The starting design is an 81-residue minibinder that lays its first strand along a strand of the target, a bacterial cation efflux protein cytoplasmic domain, and rests its third helix across the target's sheet. All structures and outcomes here are computed predictions about that interface, not measurements.

Target: MIDGIRELAADVPAIERVHEVLTMHMGPDFLLVNISVKFAPGTVAADMEAAIAGLDARIKGSYPEARRIFVEAEGRAGA

Starting design: SLKEILKEMEKFLNDDTLTAKDYEEFEKKLEKKLNSYFKKNGGSFEFSKDSDGKYSERMIRMFRRMLKELFEFLKEFEKNQ

Backbone model:
């Protein structure tokens, strides 16, 4: 599950790096997902919002139980 | 009971002096209690993360956000029992 979610996020062009993925699964029907990412330099807010919306849709497509998905743009790792 | 678990979650969320070790311990404790509760009702509960179990500042922030959402969900779940 986490590896699949990480792969989906890594496939988003605007996302340069996936830092952490945290899940809480109340089986079978309720999954919470939180993903920390770094967006590519120069990505404007509107493009970040579009990328997050697209990622949300793809995760829910693969994991219909994902009721809440949080994507955090806190990606200045090492900076 | 779920009410007791909710009280523990609320106390944890309102405490701003907690260390990374406290988060590691609470994660384990909460998972055991929620899993025990949900097993009685035909379900399960699991935390998962892609780190070695240590809590960085980023992971603490992520965990707290998710814990707040879990808290609200469990309150509604208990109310609608």
């Amino acid at each position: 599950m986490i590896d699949g979610i990480r792969e989906l996020a890594a496939d988003v062009p605007a996302i340069e790096r996936v830092h952490e993925v945290l899940t809480m699964h109340m089986g079978p029907d309720f999954l919470l997902v939180n993903i920390s990412v770094k967006f590519a330099p120069g990505t404007v807010a509107a493009d970040m919002e579009a990328a997050i919306a697209g990622l949300d849709a793809r995760i829910k497509g693969s994991y219909p139980e994902a009721r809440r998905i949080f994507v955090e743009a806190e990606g200045r790792a090492g900076a | 009971s779920l009410k007791e678990i909710l009280k523990e979650m609320e106390k944890f969320l309102n405490d701003d002096t907690l260390t990374a070790k406290d988060y590691e311990e609470f994660e384990k404790k909460l998972e055991k209690k929620l899993n025990s509760y949900f097993k009685k009702n035909g379900g399960s509960f699991e935390f998962s993360k892609d780190s070695d179990g240590k809590y960085s500042e980023r992971m603490i922030r992520m965990f707290r956000r998710m814990l707040k959402e879990l808290f609200e969900f469990l309150k509604e779940f208990e109310k609608n029992q």

Binder residues S44, E46, S48 and D50 form a ladder of backbone hydrogen bonds with target G27, H25, T23 and V21. The helix covers a hydrophobic patch around target L22, M24 and M26, with salt bridges at the rim.

Step 1 combines F38R in helix 2 with R58Q and F73L in helix 3. Both phenylalanines touch target M26, F73 also meets target F30, and R58 pairs with target E20. With these changes, predicted affinity falls. R38 has no stable partner, Q58 trades the salt bridge for a hydrogen bond to target S36, and L73 keeps both contacts. Lost packing and lost charge may each contribute.

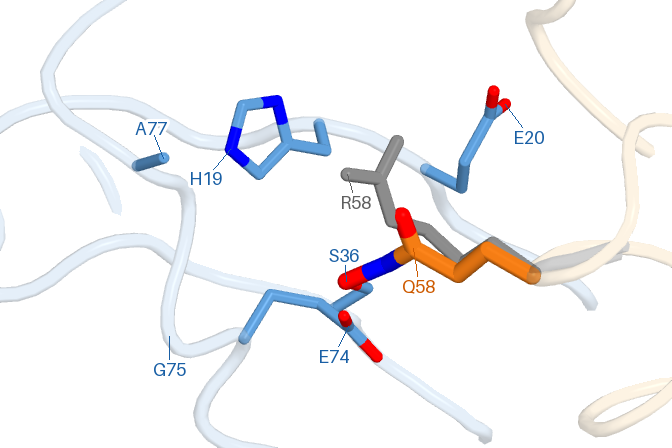
R58Q near target E20, S36 and E74, with the old side chain gray, the new one orange and target residues blue. Dashes in these pictures mark polar contacts in a single prediction; the text follows the consensus of the predictions, so the two can differ.

Step 2 tries F73G alone, where the ring rests on target M26 and F30. The computed verdict is an impaired binder. G73 holds neither residue, and binder R61 loses its salt bridge to target E72. Glycine probably leaves the patch uncovered and may also loosen the helix.

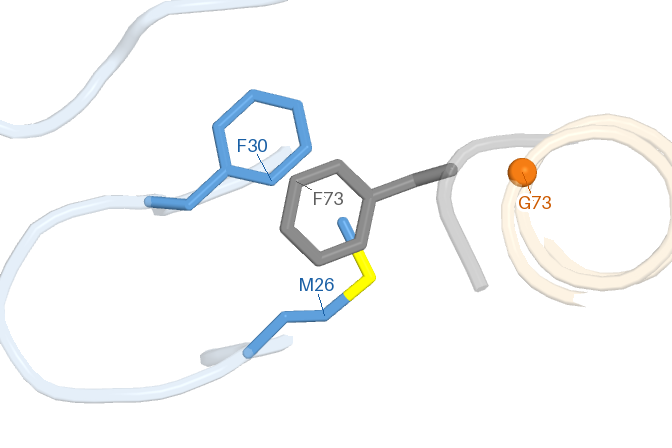
F73G beside target M26 and F30.

Step 3 makes F45L, D50W and M62Q. Strand residue F45 touches target M26, loop residue D50 binds target R6 and V21, and helix residue M62 lies across target L22 and N34 to S36. The model estimates greatly diminished binding. L45 shifts to target M24, W50 disengages, Q62 covers less of the sheet, and the ladder's bonds vanish. Failed strand pairing is the likely cause, though no one change can be blamed.

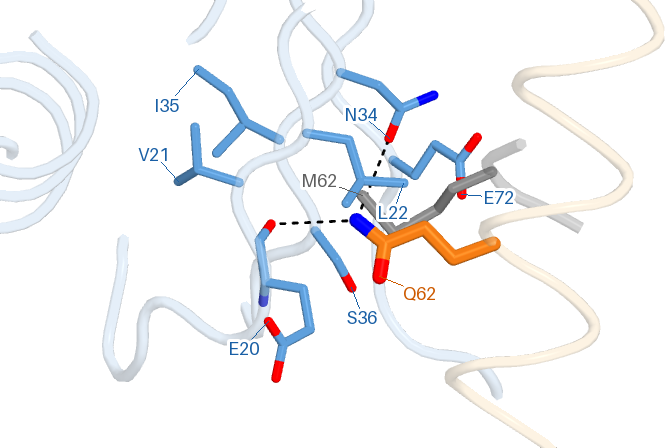
M62Q among target E20, L22, N34 and S36.

Step 4 is D50I, replacing the charge partner of target R6. With this change, predicted affinity holds about steady, and the start remains the running best. I50 keeps the backbone bond to target V21 and leans on target I2, D3 and R6, so packing may offset the missing salt bridge.

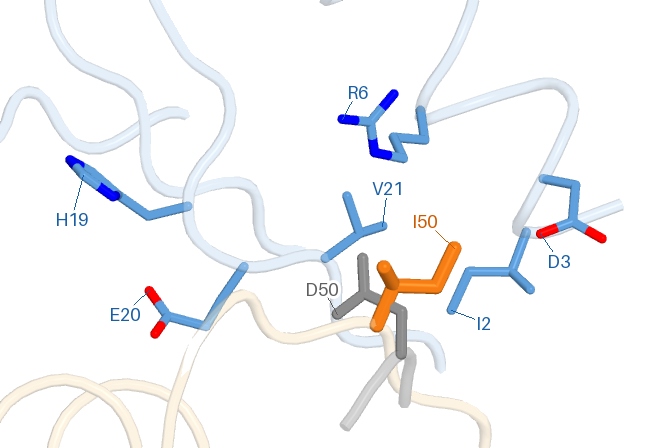
D50I near target I2, D3, R6 and V21.

Step 5 is M66L, at a helix 3 position lying over target L22 to M24 and L32 to N34. The predicted verdict is an improved binder, which becomes the running best. L66 retains those contacts and adds target F70, while binder L67 and L74 now reach target M24 and M26, respectively. Leucine, branched and less flexible than methionine, probably seats the helix more snugly.

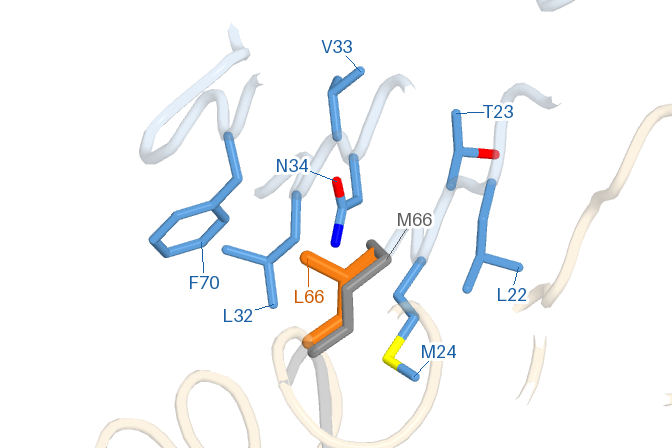
M66L over target L22, M24, L32 and F70.

Step 6 brings G43R, S44T and S48H. Loop residue G43 only grazes target G27, while the serines bond through their backbones to target G27 and T23. The model estimates weaker binding than for the running best. Both bonds survive and R43 engages target M26, but binder F38 loses that methionine and binder F63 and L66 lose target M24. That lost packing may outweigh the gain.

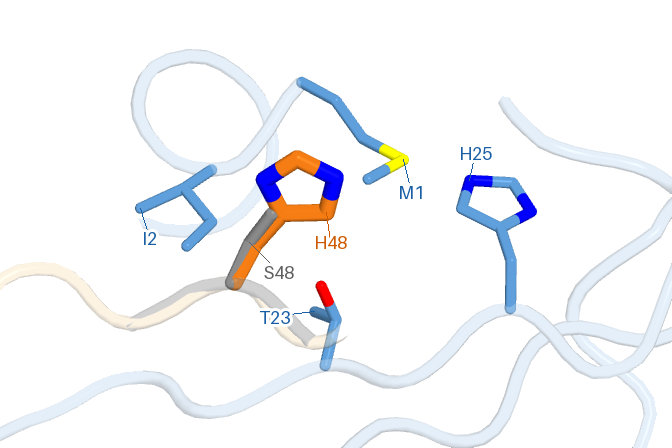
S48H near target I2, T23 and H25.

Step 7 makes F38N, L67I and E69D. F38 touches target M26, L67 touches target M24, and E69 pairs with target R68 while covering target L32 and F70. Through these changes, predicted affinity falls sharply. N38 and I67 give up the methionines, and the shorter D69 keeps its salt bridge but misses target L32. Thinner hydrophobic cover is a plausible reason.

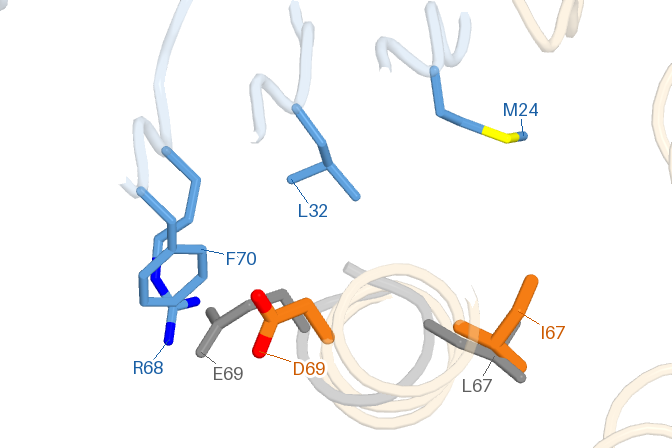
E69D and L67I with target M24, L32, R68 and F70.

Step 8 joins S48I, M59K and L70V. S48 bonds to target T23, while on helix 3 M59 rests on target E20 and L22, and L70 on target M24. The computed verdict is a badly impaired binder. I48 and K59 merely skim the surface, V70 shifts to target M26, and the backbone bonds to target T23 and G27 disappear, suggesting that the strand has partly peeled away.

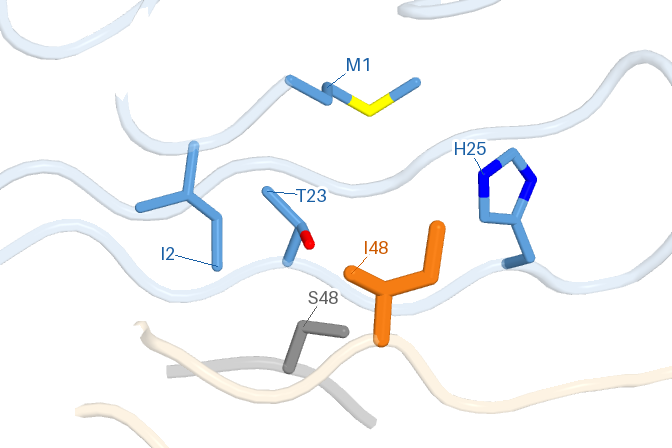
S48I near target I2, T23 and H25.

Step 9 tries F45L, D50M and R58E. In the running best, F45 covers target M24 and M26, D50 holds target R6 and V21, and R58 pairs with target E20 and E74. The model estimates much weaker binding. L45 retains only target M24, M50 loses both the salt bridge and the backbone bond, and E58 sits close to target E74. Charge repulsion probably compounds the loosened loop.

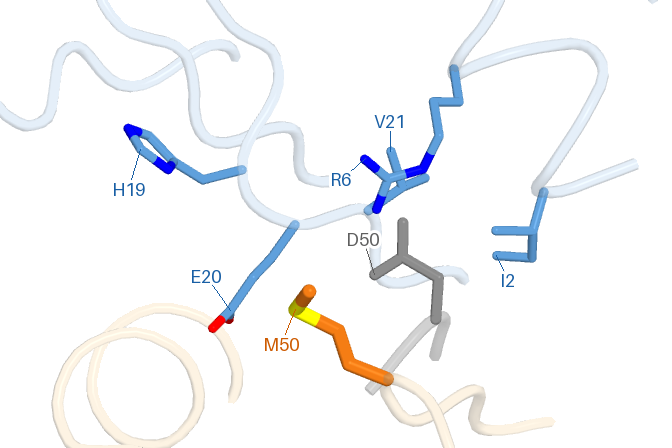
D50M near target R6, H19, E20 and V21.

Step 10 makes F45Y, K49R and S56T. F45 lies on target M24 and M26, strand residue K49 brushes target L22, and loop residue S56 has no lasting contact. With this set, predicted affinity drops steeply. R49 settles on target L22, but binder M59 and F63 lose it, and Y45 leaves target M24. The added hydroxyl may suit this oily patch poorly, or the arginine may crowd the helix.

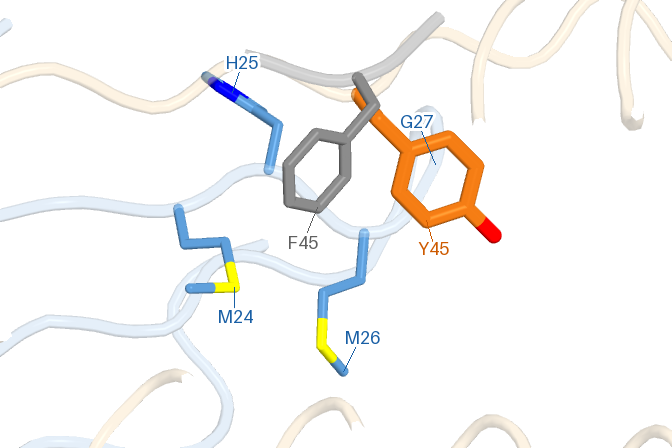
F45Y beside target M24 and M26.

Step 11 combines D50S, L67T and F73H. D50 pairs with target R6 and sits against target E20, L67 touches target M24, and F73 covers target M26 and F30. The modelled verdict is an improved binder, and all three changes join M66L in the running best. S50 keeps the bonds to target V21 and hydrogen-bonds to target R6 and E20, and binder S51 also bonds to that glutamate. H73 preserves the ring contacts, while T67 hardly reaches the target. A small neutral hydroxyl plausibly fits well between opposite charges, though its effect is not isolated.

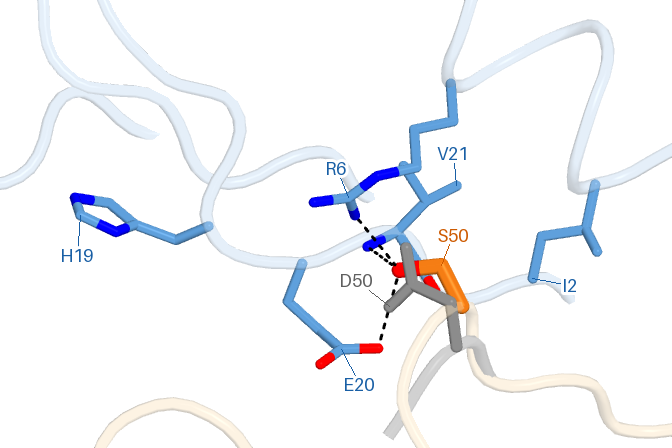
D50S among target R6, E20 and V21.

Step 12 is L74W, where helix 3 touches target M26. The model estimates diminished binding. W74 still meets that methionine, but binder H73 no longer does, so the bulky indole may simply displace its neighbor.

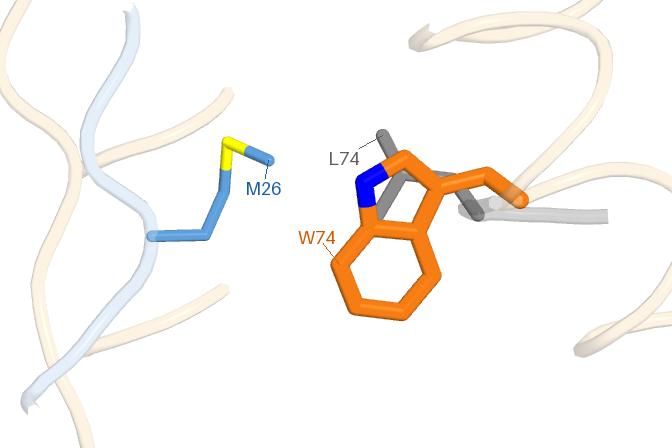
L74W beside target M26.

Step 13 alters the strand with E46M, F47D and S48T. E46 and S48 bond to the backbone of target H25 and T23, and F47 covers target L22 and M24. Through these changes, predicted affinity falls a long way. M46 and T48 pack against the target without those bonds, D47 makes only glancing contact, and the bond to target G27 goes too. A charge facing the hydrophobic patch may be what unseats the strand.

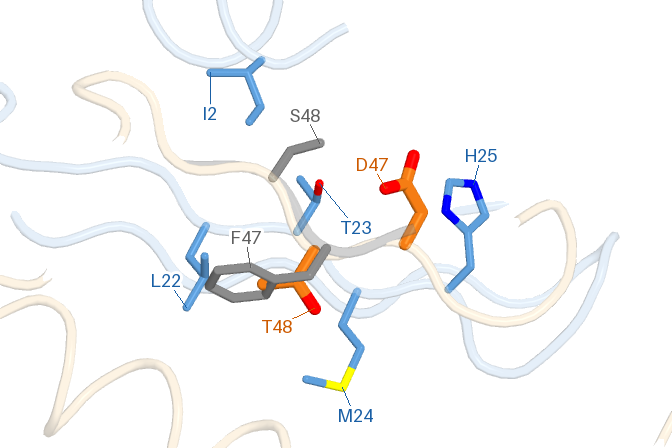
S48T and F47D along target L22, T23, M24 and H25.

Step 14 makes F47V, S48H and E69A. F47 lies on target L22 and M24, S48 bonds to target T23, and E69 pairs with target R68. The computed verdict is an improved binder, and all three are carried forward. V47 makes little contact, H48 keeps the backbone bond and adds target I2, and A69 retains target F70 without the salt bridge. Binder M62 and F63 gain target V21 and L22, respectively, so smaller side chains may let the helix settle. S48H also appears in step 6, so it guarantees no gain.

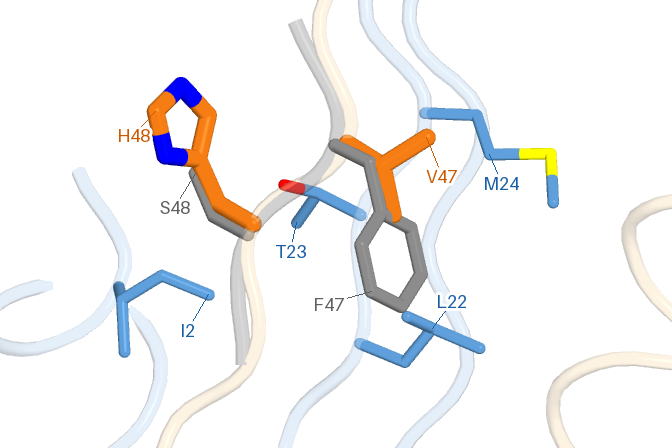
S48H and F47V with target I2, L22, T23 and M24.

Step 15 is S44T, at the rung bonded to target G27. The model estimates essentially unchanged binding, and the running best keeps serine. T44 makes the same bond, presumably because it depends on the backbone alone.

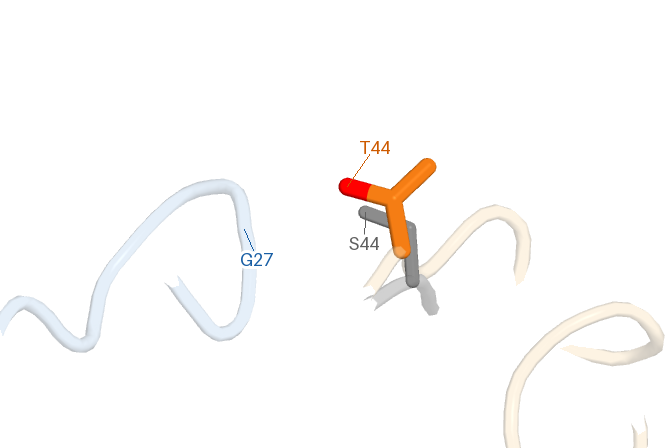
S44T beside target G27.

Step 16 brings K11A in helix 1 together with G43R and S56T in the loops. Only G43 approaches the target, lightly, at target G27. With these changes, predicted affinity rises, and all three are kept. R43 forms a salt bridge with target D29, A11 and T56 stay out of contact, and binder R58 gains a bond to the backbone of target R76. The new charge pair is the most visible explanation, but it is not isolated, and the same arginine does not form it in step 6.

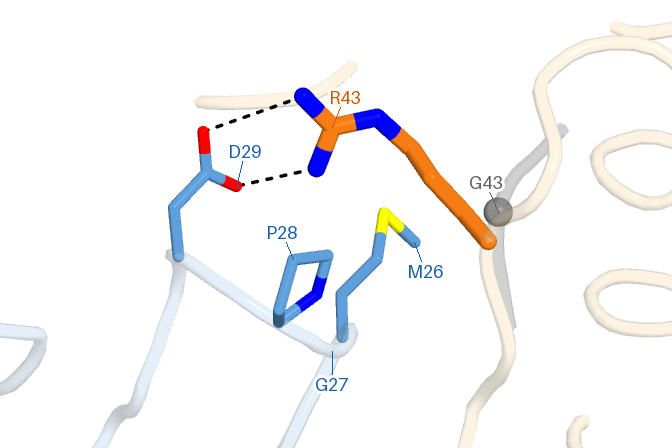
G43R near target M26, G27 and D29.

The overall best carries K11A, G43R, F47V, S48H, D50S, S56T, M66L, L67T, E69A and F73H. It is predicted to bind far better than the start, with a confidently modelled interface.

Final design: SLKEILKEMEAFLNDDTLTAKDYEEFEKKLEKKLNSYFKKNGRSFEVHKSSDGKYTERMIRMFRRLTKALFEHLKEFEKNQ

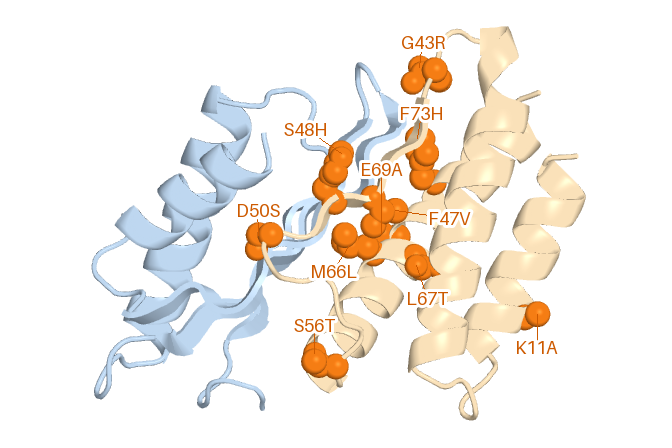
The final complex, with the target pale blue, the binder pale orange and side chains that differ from the start as orange spheres.

Against this target, the predictions favor an intact backbone ladder from binder positions 44, 46, 48 and 50 to target G27, H25, T23 and V21. Every variant that breaks the rung at 48 or 50 fares far worse. Side chains there have some freedom: serine or threonine serves at 44, serine or histidine at 48, and a small hydrogen-bonding residue appears to suit 50.

They also favor hydrophobic cover of target L22, M24, M26 and L32, supplied by binder F38, F45, M59, M62, F63, L66, L70 and L74. Leucine at 66 is the only gain traced to a single change. Binder positions 47, 67 and 69 can be smaller, and a ring at 73 maintains contact with target F30. At the rim, binder arginines 43, 58, 61 and 65 complement target D29, E72 and E74.

The predictions argue directly against glycine at binder position 73 and tryptophan at 74. With less certainty, since these changes come in groups, they discourage polar or charged replacements at 38, 47, 59 and 62, leucine or tyrosine at 45, tryptophan or methionine at 50, and a negative charge at 58, facing the target's acidic rim.